Target, an AsnC/Lrp transcription regulator ligand-binding domain protein from Nitrosopumilaceae: MQDFKIGNISDVFKLQPILESAIVMEKAYMLISCEIGEEHSIYSQLKEIPEIKDCIITYGSYDLVAKFETDTAEDMTRIISSKIRKLDKIRSTITLRVTD

Starting design, a 90-residue minibinder: GEEEKLRKIAEVIIDIIRESFEDLDPEDWIFKAVIVADKDGKPAVANVYAHPKGGSPDPFAVYFKPPDDGDIDIYINLSAVRKAAAEIIQ

Folding the sequences together gives this model.
């Protein structure tokens, strides 16, 4: 639990430059509220999901923010419903899905 | 409360727009969120605006209802933002 990333919600949007790709990925951001004291446990479980590219513990109305990238919208829906929304101790999620 | 939740969601939407368009200079743009109440005075809708300063007064907007407690998906359509950004270059 001592190794969790804590920061501002805006830190989720900072990506390190890598070789650029023109590949279009499905992207989403999830705001998570969890039961009191469970933030670090949820963080650790989320970090095990490869499609989650960044996750931070934050303060305010929500406890965590996670950034997702998947190859398809179908995969995005599956990851959210099967791996995240089934976690115990999550009280609510709001997923901001990017479309074109 | 609901207003604070709407503000947080709007903030994330603004950040998504900024990240999605590398050539947006924040000093050249106005980003704002307006929380609109229903007839009973309860926060109901957040309207998120991103438009250039001194240009078109309303090149695009992103609208959403406030989230309920529980699980909800909100879809952000970048087509309008992309179109407005391209028109500024012209």
């Amino acid at each position: 639990m001592q190794d969790f990333k804590i920061g501002n919600i805006s830190d989720v949007f900072k990506l390190q430059p890598i070789l650029e790709s023109a590949i279009v990925m499905e992207k989403a951001y999830m705001l998570i509220s969890c039961e009191i004291g469970e933030e670090h446990s949820i963080y650790s479980q989320l970090k095990e999901i490869p499609e989650i590219k960044d996750c931070i513990i934050t303060y305010g109305s929500y406890d965590l923010v996670a950034k997702f990238e998947t190859d398809t919208a179908e995969d995005m829906t599956r990851i959210i419903s099967s791996k995240i929304r089934k976690l115990d101790k999550i009280r609510s999620t709001i997923t901001l899905r990017v479309t074109d | 409360g609901e207003e604070e939740k709407l503000r947080k969601i709007a903030e994330v939407i603004i950040d998504i727009i900024r990240e999605s368009f590398e050539d947006l200079d924040p000093e050249d743009w106005i980003f704002k969120a307006v929380i609109v109440a229903d007839k009973d005075g309860k926060p109901a809708v957040a309207n998120v605006y991103a438009h250039p300063k001194g240009g078109s007064p309303d090149p695009f907007a992103v609208y959403f209802k406030p989230p309920d407690d529980g699980d909800i998906d909100i879809y952000i359509n970048l087509s309008a933002v992309r179109k407005a950004a391209a028109e500024i270059i012209q």

The site centered on a target strand running through Thr93, Ile94, Thr95, Leu96, Arg97 and on to Thr99. The binder's fourth strand paired with it through backbone hydrogen bonds, while its first helix lay across the target's Leu96, Leu31, Tyr29, Phe13 and Tyr62. The target's Arg85, Lys67 and Asp100 supplied salt bridges.

Every structure and binding effect described here was computed, not measured. Each variant was made from the best design so far, called the reference, and all mutations were in the binder.

The first variant combined Ile72Val and Ile74Tyr. Both isoleucines made backbone hydrogen bonds to the target strand and rested on its Ile94, with Ile74 also reaching Leu96. The pair was predicted to impair binding. No reliable bound structure emerged, so there were no new contacts to inspect. Valine may have left a gap, or tyrosine may have crowded the spot. The starting design remained the reference.

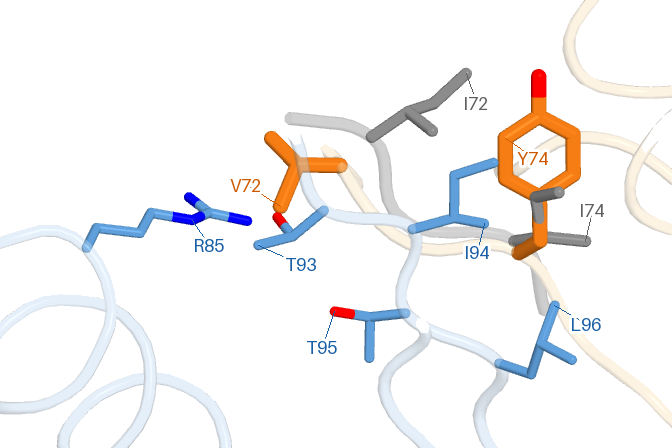
Ile72Val and Ile74Tyr near the target's Ile94, Thr95 and Leu96, with old side chains gray, new ones orange and target residues blue. Dashes in these pictures mark polar contacts in a single prediction; some don't hold up in repeat predictions, and the text doesn't count them.

Asp15Leu and Glu19Leu changed the first helix, where Asp15 lay against the target's Phe13 and Glu19 formed a hydrogen bond to Tyr29 and a salt bridge with Lys67. Predicted affinity fell sharply, and the binder's placement became uncertain. Leucine can make neither polar interaction, and replacing both acids may also have made a partly exposed surface too greasy.

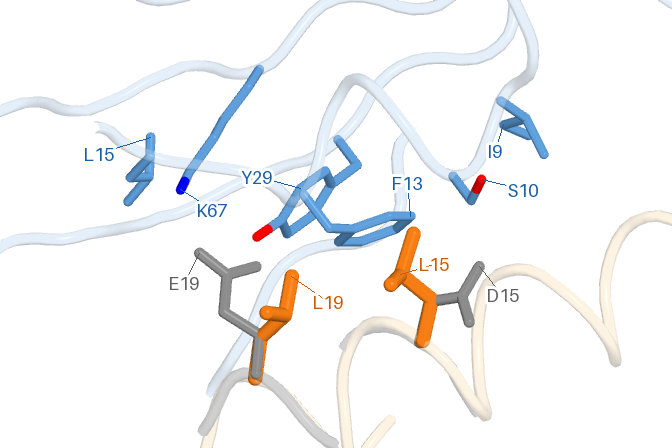
Asp15Leu and Glu19Leu overlaid on the reference pose, near the target's Phe13, Tyr29 and Lys67.

Asn47Leu altered a residue in the binder's second strand that had no consistent contact with the target. This variant was predicted to bind worse and could not be placed with confidence. The contacts did not explain the result, though an effect on the binder's own fold was possible.

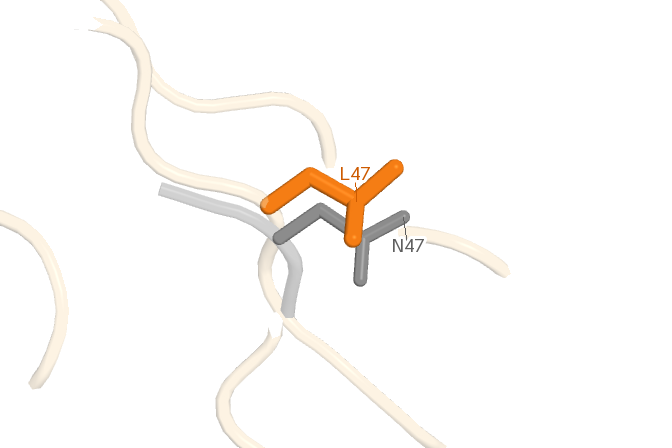
Asn47Leu overlaid on the reference pose, with no target residue close enough to draw.

Next came Glu4Thr with Ile16Tyr. Glu4 only grazed the target's Ser61, whereas Ile16 nestled among Phe13, Tyr29 and Leu96. Together the mutations were predicted to destabilize the complex severely, and no dependable pose was found. A long, hydroxyl-tipped ring might not have fitted the space that isoleucine filled, although Glu4Thr could have contributed.

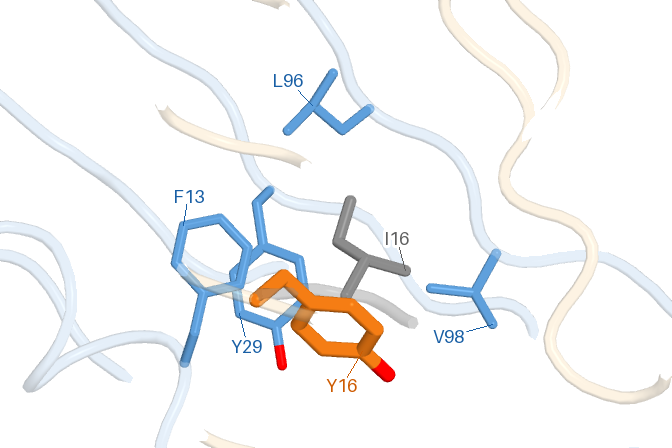
Ile16Tyr among the target's Phe13, Tyr29, Leu96 and Val98.

Ile76Thr sat at the end of the pairing strand, where the backbone of Ile76 hydrogen-bonded to the target's Arg97 and Thr99. It was predicted to diminish binding greatly, leaving the arrangement of the chains unresolved. Threonine has the same backbone groups and also suits strands, so the likelier cause was the loss of hydrophobic bulk that supported this part of the binder.

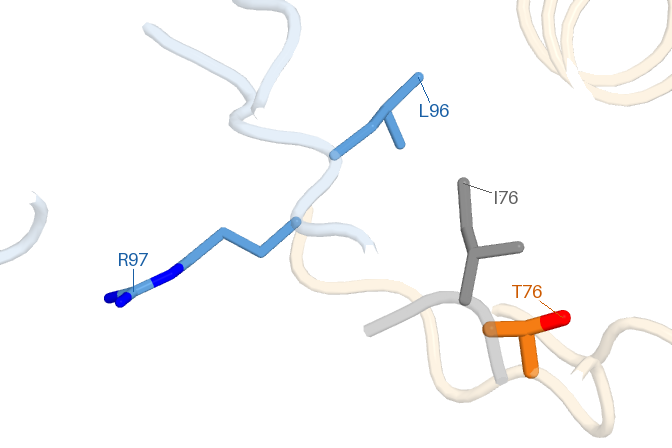
Ile76Thr overlaid on the reference pose, beside the target's Leu96 and Arg97.

Lys8Arg was paired with Asp69Ala. Lys8, in the first helix, leaned on the target's Tyr62, and Asp69, in the loop before the pairing strand, just brushed Ser92. The variant was predicted to bind much worse, with no trustworthy model of the complex. Arginine kept the charge but added a broad polar tip, while alanine removed an acid that might have helped shape the loop. Either could have been responsible.

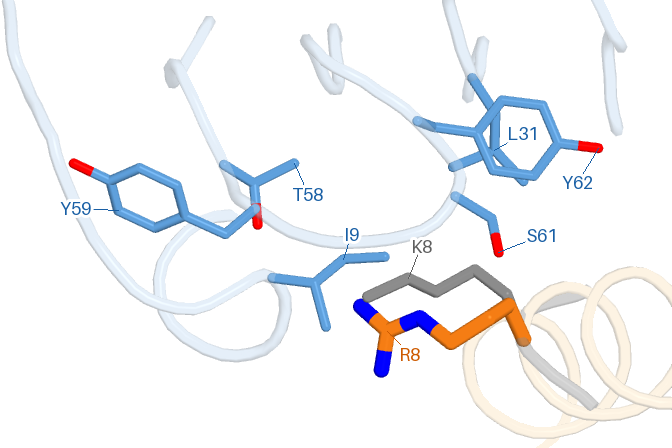
Lys8Arg overlaid on the reference pose, near the target's Ile9, Leu31, Ser61 and Tyr62.

Asp73Asn changed a pairing-strand residue that formed a salt bridge with the target's Arg85. Predicted affinity dropped steeply, and the binder had no well-defined position. Asparagine is almost the same size as aspartate but neutral, which suggested that the negative charge mattered here.

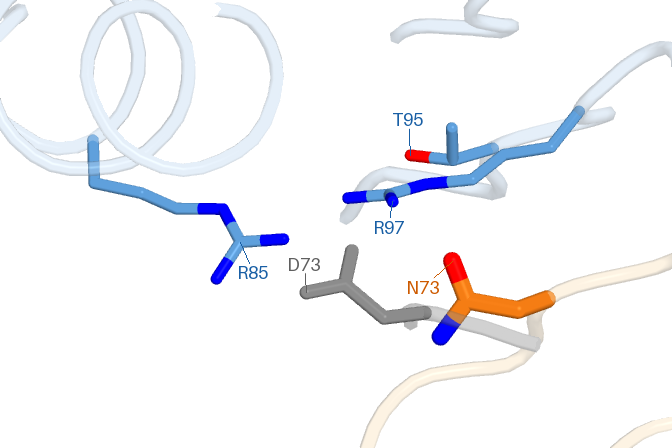
Asp73Asn near the target's Arg85, Thr95 and Arg97.

Asp73Glu replaced the same partner of Arg85 with a longer acid. It was predicted to impair binding, though less drastically than asparagine, and it too gave an uncertain pose. Taken together, the two results suggested that both charge and reach counted, with glutamate's extra methylene perhaps carrying the carboxylate out of position.

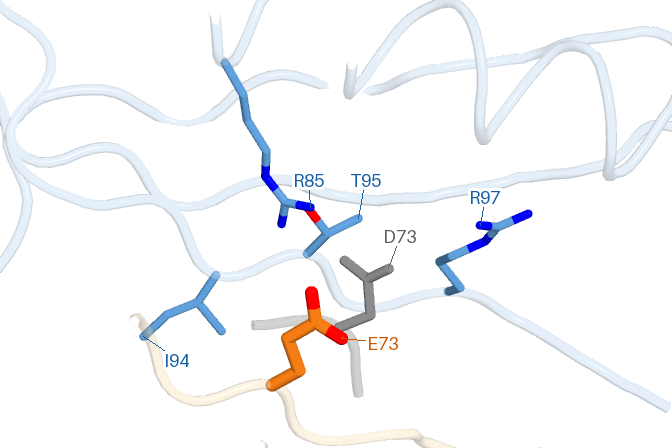
Asp73Glu overlaid on the reference pose, near the target's Arg85, Thr95 and Arg97.

Another variant joined Glu19Ile to Leu78Ile. Glu19 had its polar links to the target's Tyr29 and Lys67, while Leu78, in the second helix, touched Val98 and shared a backbone hydrogen bond with Thr99. The combination was predicted to destabilize the complex greatly, and no credible docked structure resulted. Isoleucine branches close to the backbone, which can be awkward in either helix, and at position 19 it also removed the charge.

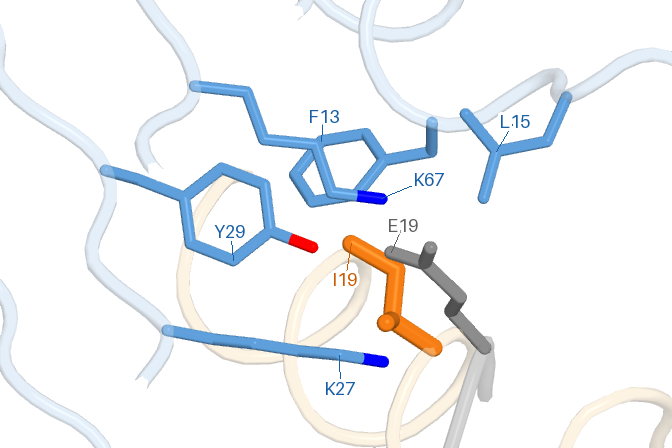
Glu19Ile overlaid on the reference pose, near the target's Phe13, Tyr29 and Lys67.

Glu19Asp and Ile74Thr followed, shortening the acid that reached the target's Tyr29 and Lys67 and changing the strand residue that covered Ile94 and Leu96. A large fall in predicted affinity resulted, and the binding mode was unclear. Aspartate may have been too short or too poor a helix former, and threonine would have set a hydroxyl against nonpolar side chains. Their effects could not be separated.

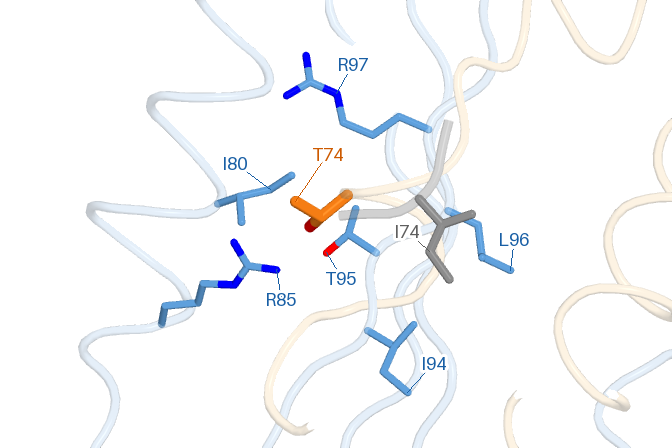
Ile74Thr overlaid on the reference pose, near the target's Ile94, Thr95 and Leu96.

Ile13Phe enlarged a first-helix residue that rested against the target's Leu96. The mutation was predicted to impair binding badly, and the modelled complex was unreliable. Both side chains are hydrophobic, so shape was the probable issue, with too little room for a rigid ring.

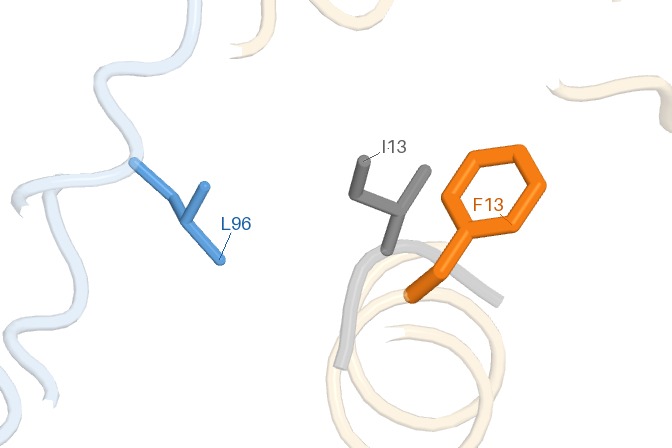
Ile13Phe overlaid on the reference pose, beside the target's Leu96.

Ile74Leu and Leu78Phe changed the residues lying against the target's Ile94 and Leu96 and against its Val98, respectively. This variant was predicted to bind worse, without settling into a convincing pose. Leucine is less suited to strands than isoleucine, and phenylalanine may have been too large beside Val98. Whichever mattered, keeping both positions hydrophobic was not enough.

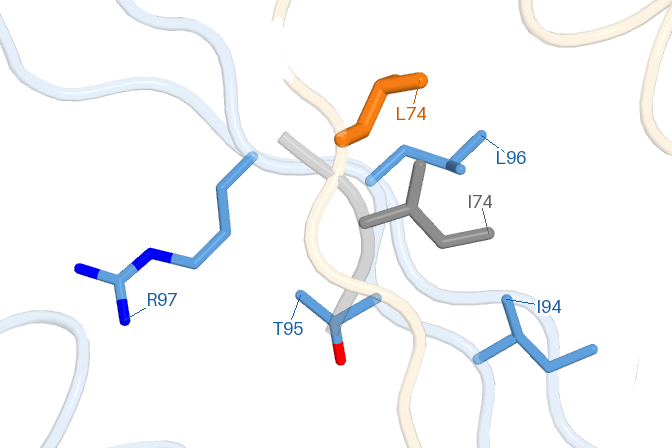
Ile74Leu overlaid on the reference pose, near the target's Ile94, Leu96 and Arg97.

Glu4Arg and Lys8Ala fell on neighboring turns of the first helix, where Glu4 skimmed the target's Ser61 and Lys8 lay along Tyr62. They were predicted to diminish binding, and where the binder sat was left in doubt. Alanine lacks the long carbon chain that lysine could lay against the ring, although the charge reversal at position 4 might also have played a part.

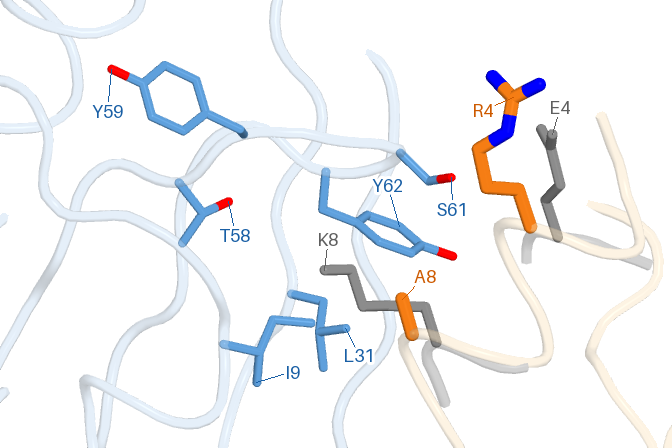
Glu4Arg and Lys8Ala near the target's Tyr59, Ser61 and Tyr62.

Asp71Met changed the start of the pairing strand. Asp71 sat against the target's Arg85, formed a salt bridge with it, and hydrogen-bonded to both the backbone and side chain of Thr93. Predicted affinity plunged, and no firm placement was obtained. Methionine cannot stand in for a carboxylate, so it probably dismantled the polar network securing this end of the strand. The reference was still the starting design.

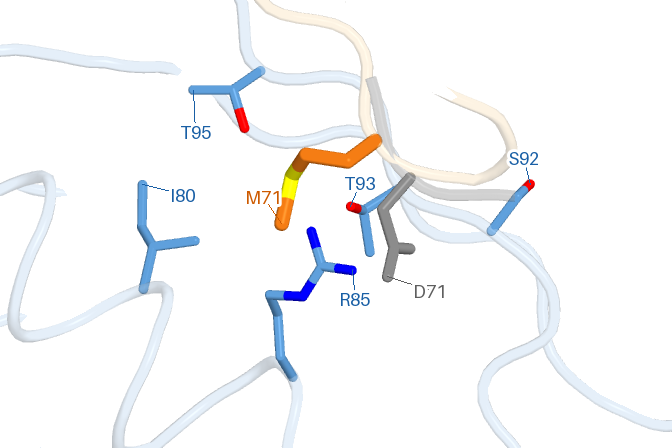
Asp71Met near the target's Arg85, Ser92 and Thr93.

Lys8Met came with Tyr75Asp. Lys8 had contacted the target's Tyr62, and Tyr75, on the pairing strand, had lain across Arg97 and Thr99. The pair was predicted to boost binding greatly and became the new reference. Met8 spread along the target loop formed by Gly60, Ser61 and Tyr62, while Asp75 made only glancing contact with Arg97. Elsewhere, the binder's Glu4 gained contact with the target's Gly60, and its Arg82 pressed against the target's Asp100.

Methionine may have suited the loop by being long yet uncharged, consistent with the poorer predictions for the variants carrying arginine or alanine there. Aspartate might have complemented the positive charge of Arg97, although no salt bridge appeared. Neither mutation was tried alone, so the credit belonged to the pair.

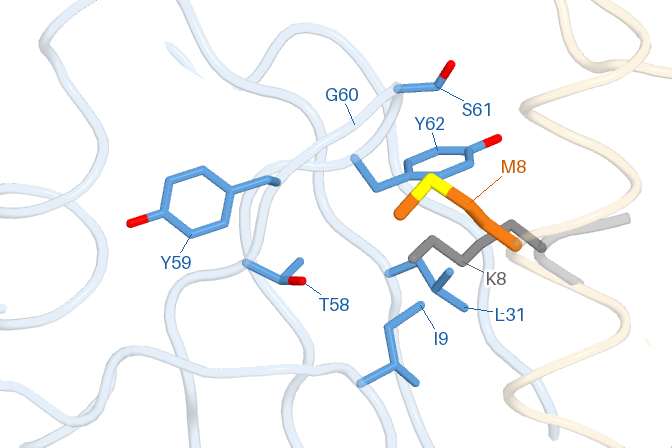
Lys8Met near the target's Ile9, Gly60, Ser61 and Tyr62.

Val12Pro and Glu22Val were made on that new reference. The binder's Val12 touched the target's Leu31 and Leu96, and Glu22 sat in a loop with no lasting target contact. The variant was predicted to bind far worse, and its pose could not be trusted. Proline lacks the backbone NH needed in the middle of a helix and probably distorted this one, though an effect of Glu22Val was not excluded.

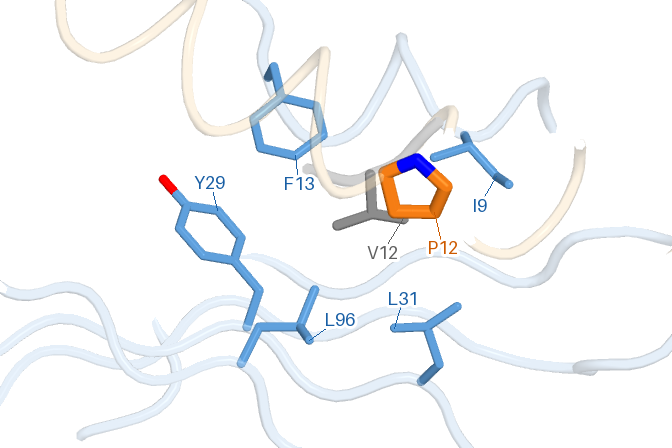
Val12Pro overlaid on the reference pose, near the target's Phe13, Leu31 and Leu96.

Val12Met gave a longer side chain to the same binder position facing the target's Leu31 and Leu96. It was predicted to improve binding and was carried forward as the reference. Met12 kept those contacts and also reached the target's Ile9, Phe13, Tyr29 and Val65. A flexible, helix-friendly side chain apparently filled a hydrophobic pocket that valine had only partly occupied.

The surrounding contacts shifted too. The binder's Ile13 met the target's Leu96, Ile76 met Arg97, and Asp75 gained a hydrogen bond to Thr99. Glu4 and Met8 moved off Gly60, and Glu19 lost its hydrogen bond to Tyr29, which suggested that this bond was dispensable.

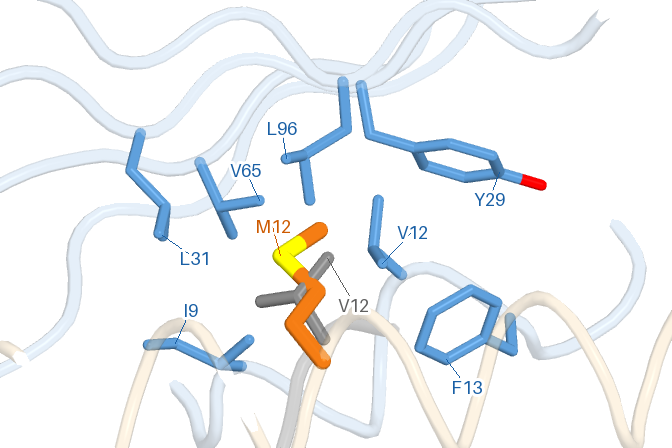
Val12Met among the target's Ile9, Phe13, Tyr29, Leu31, Val65 and Leu96.

Gly70Asp was combined with Ile74Val. Gly70, just before the pairing strand, made backbone hydrogen bonds to the target's Arg91, Ser92 and Thr93. Ile74 paired with Thr95 and Arg97 and touched Leu96. Predicted affinity fell a long way, so the reference stayed as it was. Val74 kept its predecessor's contacts, but Asp70 lost the hydrogen bonds and merely grazed Ser92 and Thr93. The binder also lost the salt bridge from Asp69 to Arg91, the hydrogen bond from Asp75 to Thr99 and the contact of its Ile9 with Tyr62, while the Ile76 backbone gained a hydrogen bond to Thr99. The loop may have needed a conformation accessible mainly to glycine, although valine's smaller size could have added to the cost.

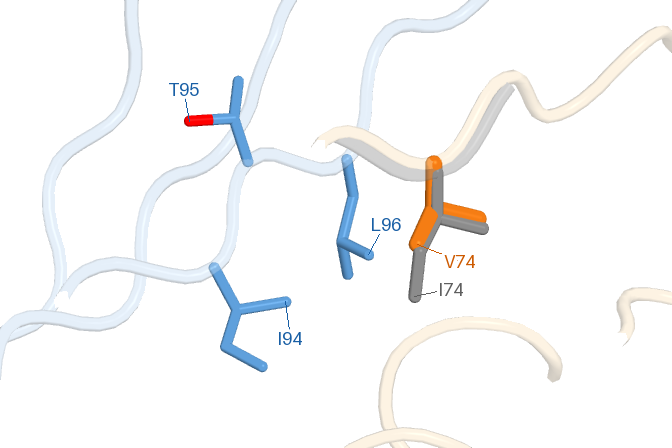
Ile74Val beside the target's Ile94, Thr95 and Leu96.

The best design overall carried Lys8Met, Val12Met and Tyr75Asp. It was predicted to bind far better than the starting design, and its interface was modelled with confidence.

Final design: GEEEKLRMIAEMIIDIIRESFEDLDPEDWIFKAVIVADKDGKPAVANVYAHPKGGSPDPFAVYFKPPDDGDIDIDINLSAVRKAAAEIIQ

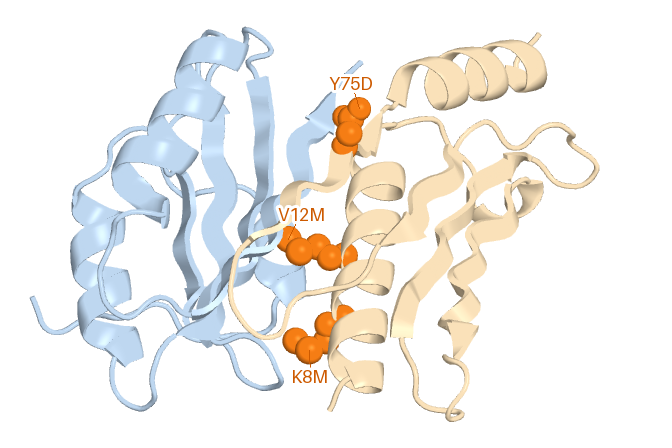
The whole final complex, with the target pale blue, the binder pale orange and side chains that differ from the start shown as orange spheres.

For this target, the predictions favored a binder strand paired along the target's Thr93 to Thr99, entered through Gly70 and held by short acids, Asp71 and Asp73, facing the target's Arg85. They favored keeping isoleucine at binder positions 72, 74 and 76 along the target's Ile94 and Leu96, and leucine at 78 against Val98, although the evidence for 70, 72, 74 and 78 came only from paired mutations.

On the first helix, the clearest preference was for a long, flexible, nonpolar side chain at position 12, reaching into the pocket lined by the target's Phe13, Tyr29, Leu31, Val65 and Leu96, with isoleucines retained nearby at 13 and 16. Methionine at 8, beside the target's Ser61, was favored jointly with aspartate at 75, near Thr99. Glutamate at 19 was best left alone, though it ended up touching only the target's Phe13.

The predictions argued against neutralizing either acid at Arg85, lengthening Asp73, or making the strand's hydrophobic residues polar. They also disfavored an aromatic ring at binder position 13 and, less certainly, rings at 16, 74 and 78, proline in the first helix, and any side chain at position 70.